Designing a minibinder for a phage repressor protein

How can a small helical protein hold on to a surface that mixes greasy side chains, charges and exposed backbone? That is the problem posed by this site on a Comamonadaceae phage repressor protein, a serine peptidase of family S24. All structures and outcomes here are computed rather than measured, so read every effect on binding as a prediction.

Target: MSIHTLIREKRRLLGLSVQQFADAAGVSRGAVQQWEKPDGTAPKRANQPKVAELLGISVAELVSGDSRMSPGLGIDVRAEIPLISEVHAGNYTAIDNFQPRSGFEMVPVTVPVKRQTFALRVHGDSMVGITGDSFPEGSILVVEPELTAEPGDYVIVLNSKNQTTFKQLVKDGADYYLKPLNTRYPVKPLGSAEIIGVVREFSKRFR

Starting binder, the first lead: SSDPKLQKFALRQMIEFIQLAHKLEKEGYSEEEFAEIMIKSYKELKKSKEYQKFPEEIKEFFKKLIKELIEEYRKSQ

This is the structural model for those sequences.
């Protein structure tokens, strides 16, 4: 892939017009047009850091014309993520996430995807709510590990036995609790468990 | 039992490798390029402070994961 094709494709995936990209990069529209022409000019060294930043790639990737994912890429513009396992909405259950395997199902998403964004399938009914949000059995959760959880967020939590659960994070005073949406189930303290991600989106396929 | 923070890091890294493999497949990289990129990414993980803290079982898991992702790509070509 050429640098010119790379710039054009990344800009279009970001939904930016040539003019919007030029404004963000601090250059003329004509400069961007030259960068995107197959026989045009490449961004000057002075512009390369800002162009790379705007496109979410390294300067090395930019100048090589190689858009392969690498360390430091902040946003993956692909619209699919791996469905890696199931999560119980009830009690903590083991995830078999440390067995070597491949061939994960890929599921579509509508939120920005990062390098570590993943999907889980809900098992159990403790996150079935009567009003407001409800996450029935079979729901696909889009989980973002890099987002800091705040009270009210829906979270995936991991304990020291490599077991996970899915709950709403709530705060009472200085203490954090895990709340099921289904009121038949008890609220439990977060304790020493680790929040491994915030749920950003969910979906349910009907057949 | 295990350290939840270390397990969280391991899970995030596994997902990153799976996503990288998927992206390279969709972009049509050759078997050689795919393997080179996956191995380079694995070597970067091995340099991390978190990797040095991994139990040997988890270190072996990542070695096998990279090998399996490369072999599965080769078979699909």
């Amino acid at each position: 892939m050429s640098i010119h094709t790379l710039i054009r494709e990344k800009r279009r995936l970001l939904g930016l017009s040539v003019q919007q990209f030029a404004d963000a990069a601090g250059v003329s529209r004509g400069a961007v047009q030259q960068w995107e022409k197959p026989d045009g000019t490449a961004p000057k060294r002075a512009n390369q850091p800002k162009v790379a930043e705007l496109l979410g790639i390294s300067v090395a990737e930019l100048v090589s014309g190689d858009s392969r994912m690498s360390p430091g890429l902040g946003i993956d513009v692909r619209a699919e993520i791996p469905l890696i396992s199931e999560v119980h909405a009830g009690n903590y259950t083991a995830i078999d996430n440390f067995q070597p395997r491949s061939g994960f199902e890929m599921v579509p998403v509508t939120v920005p995807v990062k390098r570590q964004t993943f999907a889980l399938r809900v098992h159990g009914d403790s996150m079935v709510g009567i009003t407001g949000d409800s996450f029935p059995e079979g729901s696909i959760l889009v989980v973002e590990p890099e987002l800091t959880a705040e009270p009210g967020d829906y979270v995936i939590v991991l304990n020291s036995k490599n077991q996970t659960t899915f709950k709403q994070l709530v705060k009472d005073g200085a203490d954090y609790y895990l709340k099921p949406l289904n009121t038949r189930y008890p609220v439990k303290p977060l304790g020493s468990a680790e929040i491994i991600g915030v749920v950003r989106e969910f979906s349910k396929r009907f057949r | 039992s295990s350290d939840p923070k270390l397990q969280k890091f391991a899970l995030r890294q596994m997902i990153e490798f799976i996503q990288l493999a998927h992206k390279l497949e969709k972009e049509g990289y050759s078997e050689e390029e795919f393997a080179e990129i996956m191995i380079k990414s694995y070597k970067e993980l091995k340099k991390s402070k978190e990797y040095q803290k991994f139990p040997e079982e988890i270190k072996e898991f990542f070695k096998k994961l990279i090998k399996e992702l490369i072999e599965e790509y080769r078979k699909s070509q």

The binder's first helix supplies most of the interface, with support from its fourth. Replacements are always in the binder, and each round is compared with the current lead.

1. Q: What does Ser48Thr do in a binder loop? A: By the model, the variant is about as likely to bind, and the lead stays. Neither side chain makes steady contact with the target, so the added methyl group has no evident role, although the pose shifts.

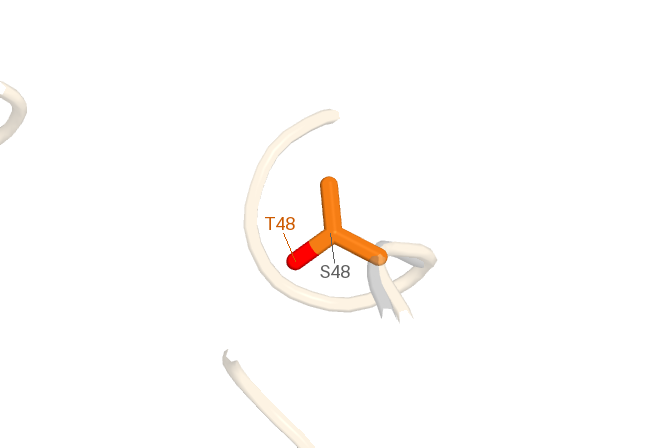
Ser48Thr, with no target residue near enough to draw; close-ups show old side chains in gray, new ones in orange and target residues in blue. Dashes in these pictures mark polar contacts in a single prediction; the text counts only contacts that most of the models share.

2. Q: How does Ile18Trp fare in the first helix? A: The model finds it less likely to bind, so it is dropped. Isoleucine rests against the target's Pro82 and Phe104, while the tryptophan variant has no reliable placement. The large indole may not fit that space.

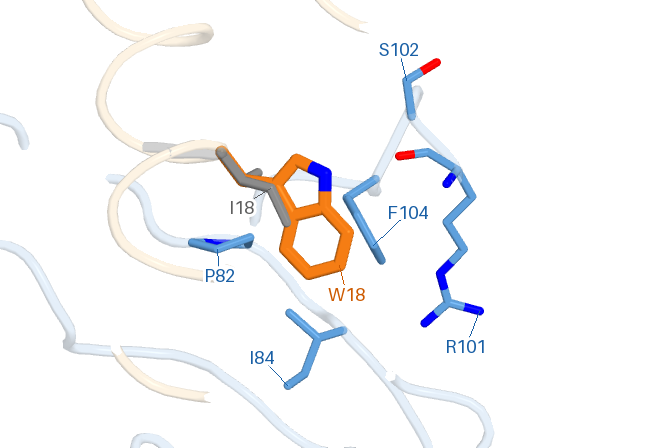
Ile18Trp with target Pro82, Ile84 and Phe104.

3. Q: What follows from Leu11Lys, Glu16Asp and Leu24Met together? A: Binding becomes far less likely, by the model, and none is kept. In the lead, Leu11 touches target Asn97, Glu16 forms a salt bridge with target Arg115 and hydrogen-bonds to Gln116, and Leu24 has no steady partner. The variant cannot be positioned confidently. Burying a charge or shortening the acid could each be costly, but their effects are not separated.

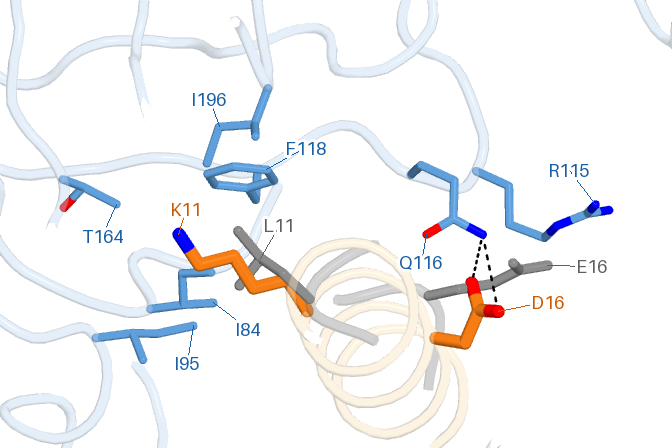
Leu11Lys and Glu16Asp with target Ile84, Arg115, Gln116 and Ile196.

4. Q: Does Leu69Ile matter in the fourth helix? A: The modelled chance of binding is about level, and leucine stays. Leucine lies against target Ser102, which isoleucine only grazes, suggesting that this contact contributes little.

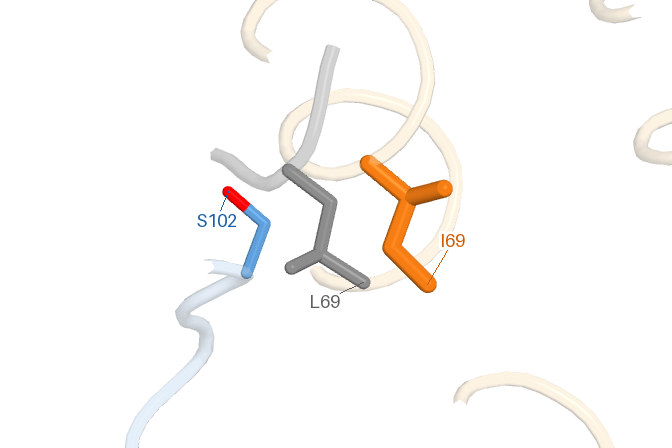
Leu69Ile with target Ser102.

5. Q: What about Pro4Asp, Lys23Met and Glu27Lys? A: The model rates this variant about as likely to bind, leaving the lead unchanged. Pro4's contact with target Asn159 and Ser160 gives way to glancing touches. Met23 loses lysine's hydrogen bond to the target's Ser67 backbone, and position 27 stays marginal. As the pose shifts, binder Glu25 gains a salt bridge with target Arg101, so gains may offset losses.

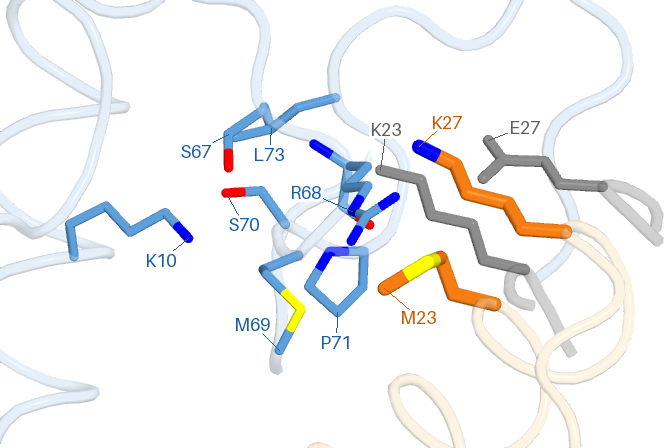
Lys23Met and Glu27Lys with target Ser67, Arg68 and Met69.

6. Q: Where do Asp3Ser and Lys23Arg take the design? A: It is more likely to bind, by the model, and becomes the current lead. Position 3 has no steady contact either way. In a shifted pose, Arg23 trades lysine's contacts with target Ser67 and Arg78 for hydrogen bonds to the backbone of Val63, Ser64 and Gly65. Arginine's broad guanidinium suits a run of carbonyls, a plausible explanation, though neither replacement is tested alone.

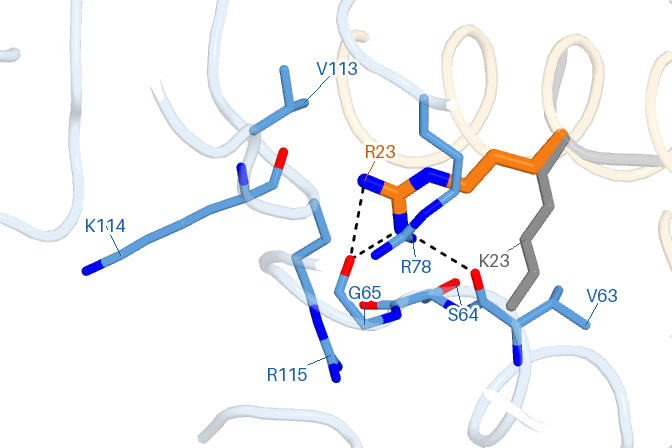
Lys23Arg with target Val63, Ser64, Gly65 and Arg78.

7. Q: What comes of Met14Tyr with Gln19Arg? A: The pair is far less likely to bind, by the model, and is discarded. Met14 only brushes target Ile84, whereas tyrosine reaches Phe98, Phe104 and the Gln99 backbone. Gln19 hydrogen-bonds to the backbone of target Lys114, Arg115 and Thr117; arginine loses the Arg115 bond. Binder Arg23 also loses contacts. Either larger side chain might unseat the helix despite the new packing.

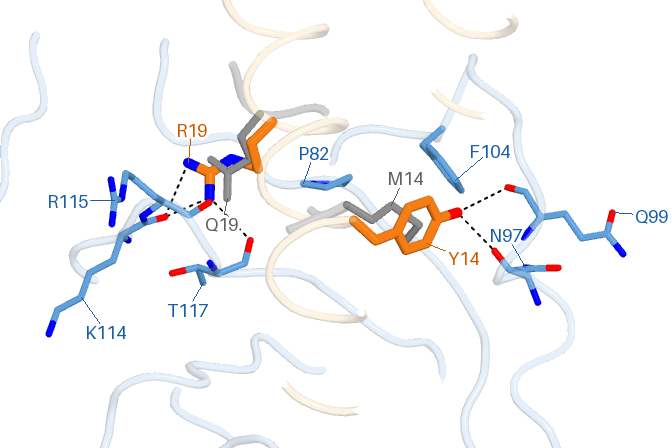
Met14Tyr and Gln19Arg with target Gln99, Phe104, Lys114, Arg115 and Thr117.

8. Q: How do Lys8Glu, Ala10Pro and Arg12Gln fare? A: The model makes binding far less likely, and the lead stands. Lys8 pairs with target Glu194 and bonds to the Ile195 backbone, Arg12 bonds to target Gln116, and Ala10 has no steady contact. No dependable pose emerges for the variant. Charge repulsion near Glu194 or a proline-distorted helix could contribute, but no single cause is isolated.

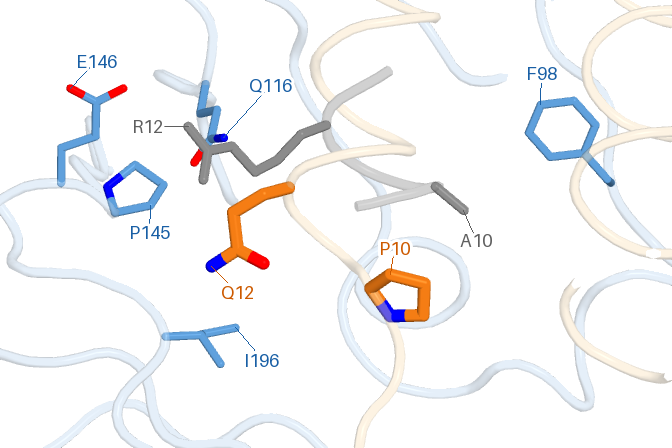
Ala10Pro and Arg12Gln with target Phe98, Gln116 and Pro145.

9. Q: What does Arg12Leu do alone? A: This variant is far more likely to bind, by the model, and takes over as lead. Leucine gives up arginine's hydrogen bond to target Gln116, still lies against Gln116 and Pro145, and adds Phe118. A compact, branched hydrocarbon seems to fit this largely nonpolar spot better than a long, charged chain.

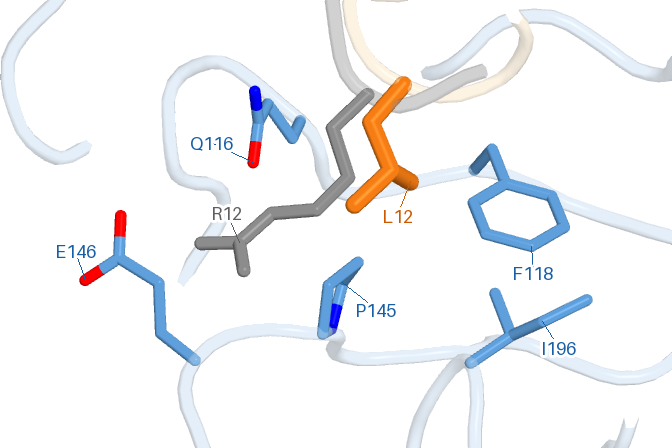
Arg12Leu with target Gln116, Phe118 and Pro145.

10. Q: What is the effect of Glu72Asn, near the binder's end? A: Binding is about equally likely, by the model, so glutamate remains. It leans on target Arg101, which the shorter, neutral asparagine scarcely reaches. This edge contact appears dispensable.

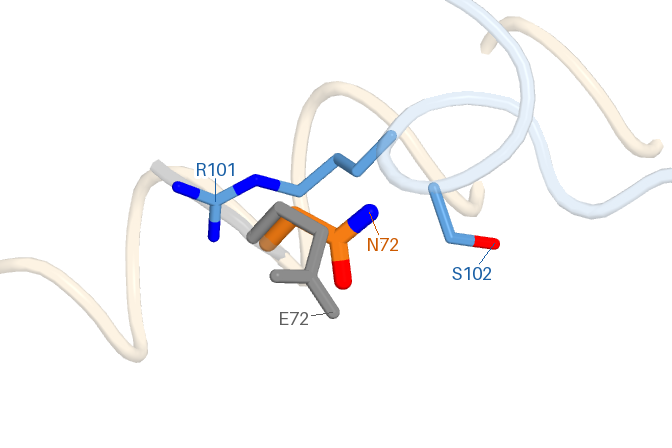
Glu72Asn with target Arg101 and Ser102.

11. Q: What happens with Ile15Pro in the first helix? A: By the model, it is far less likely to bind, and it is set aside. Isoleucine nestles against target Ile84, Gln116 and Phe118, while the variant has no trustworthy pose. Proline is smaller and lacks the backbone NH that helices use, which may upset the fit in this particular sequence.

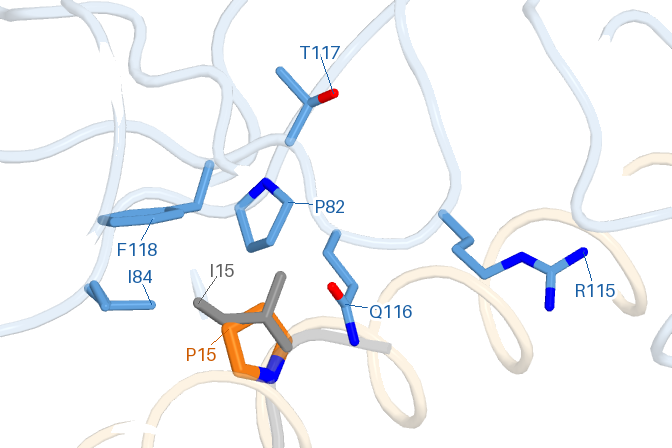
Ile15Pro with target Ile84, Gln116 and Phe118.

12. Q: How does Leu12Met compare? A: The model judges it far less likely to bind, so leucine is retained. Methionine touches the same target residues, Gln116, Phe118 and Pro145, so local contacts do not explain the drop. Farther along, binder Leu20 and Arg23 lose contacts. Leucine's shape may matter beyond its greasiness.

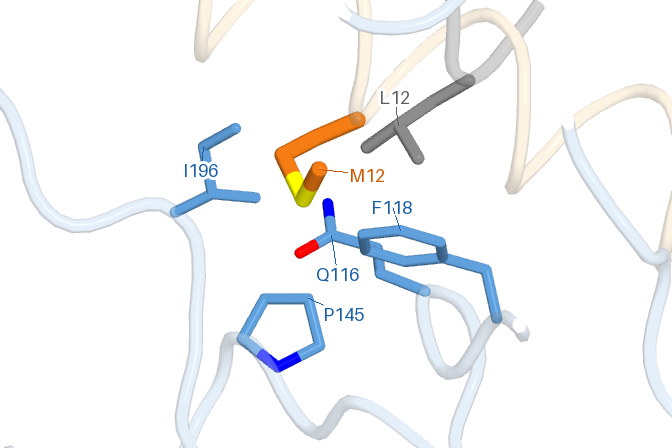
Leu12Met with target Gln116, Phe118 and Pro145.

13. Q: What results from Arg23Glu with Glu68Ser? A: This pair is less likely to bind, by the model, and is not adopted. Glutamate cannot donate arginine's hydrogen bonds to the backbone of target Val63 and Gly65, and touches Ser58 instead. Position 68 only skims target Pro100 before and after. The charge reversal is the likelier cause, though this is not isolated.

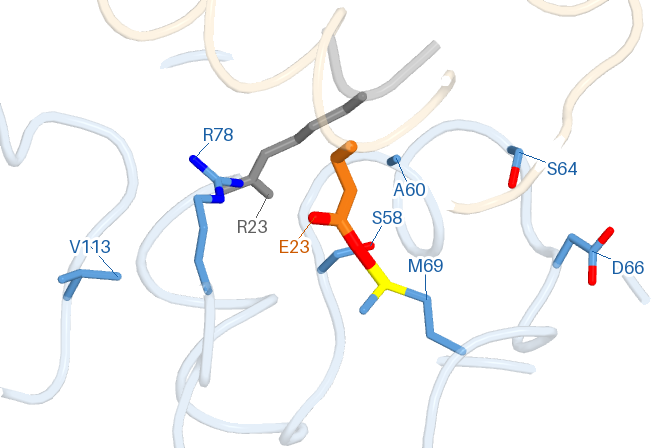
Arg23Glu with target Ser58, Ala60 and Ser64.

14. Q: And Ile15Pro combined with Gln19Asn and Glu25Lys? A: The model finds this trio more likely to bind, making it the current lead. Pro15 keeps isoleucine's target partners, and the shorter Asn19 preserves the backbone bonds to target Lys114, Arg115 and Thr117. Lys25 forfeits the salt bridge with target Arg101. The pose shifts, with binder Lys5 forming a salt bridge to target Glu194 and binder Met14 meeting Asn97 and Phe98. Since proline alone fares badly in round 11, its effect evidently depends on the accompanying replacements.

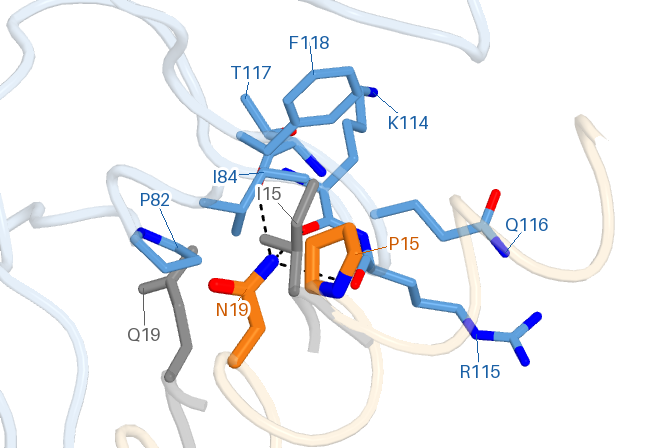
Ile15Pro and Gln19Asn with target Ile84, Lys114, Arg115, Thr117 and Phe118.

15. Q: What do Asn19Met and Phe61Ile bring? A: Binding is far less likely, by the model, and both are rejected. Methionine's side chain cannot reproduce asparagine's backbone bonds and settles against target Ile81 and Met106. Ile61 retains phenylalanine's contact with target Phe98 but loses Gln99. The missing hydrogen bonds probably matter, though the smaller Ile61 may share responsibility.

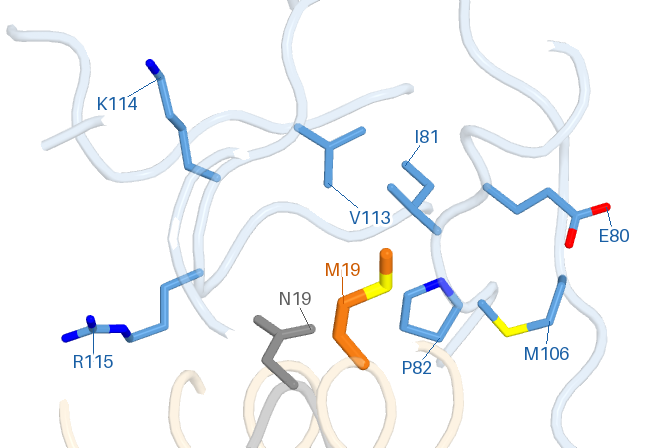
Asn19Met with target Ile81, Met106, Lys114 and Arg115.

The best design overall comes from round 14 and carries Asp3Ser, Arg12Leu, Ile15Pro, Gln19Asn, Lys23Arg and Glu25Lys. By the model, it is far more likely to bind than the starting binder.

Final binder: SSSPKLQKFALLQMPEFINLAHRLKKEGYSEEEFAEIMIKSYKELKKSKEYQKFPEEIKEFFKKLIKELIEEYRKSQ

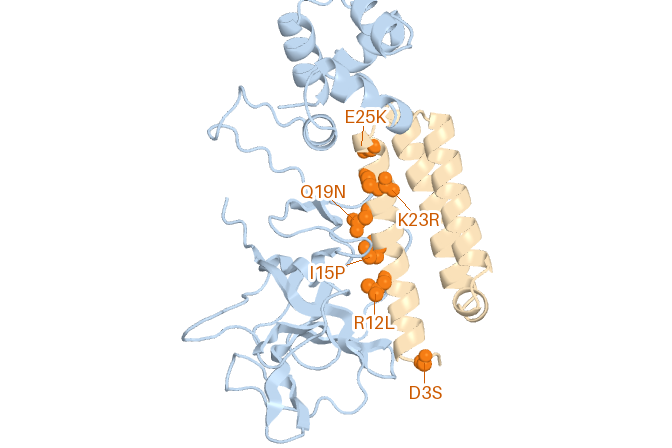
The final complex, with the target pale blue, the binder pale orange and side chains that differ from the start as orange spheres.

What does this target want? The predictions favor a nonpolar helix face, formed by binder positions 11, 12, 14, 15 and 18, against target Pro82, Ile84, Phe104, Phe118 and Pro145. Leucine at 12 is the clearest single gain, and isoleucine suits 18. In the fourth helix, binder Ile58, Phe61 and Phe62 cover target Phe98.

Around that core, they favor an amide at binder position 19 for the backbone of target Lys114, Arg115 and Thr117, lysines at 5 and 8 for target Glu194, and glutamate at 16 for target Arg115. Arginine at 23 is tentatively preferred, though it has no steady contact in the final pose. These polar preferences rest on contacts and combined replacements.

The predictions argue against tryptophan at 18, methionine or arginine at 12, and proline at 15 without its companion replacements. Less certainly, they disfavor losing the amide at 19 or placing acids at 8 or 23. The modest changes tried at 48, 69 and 72 make little predicted difference.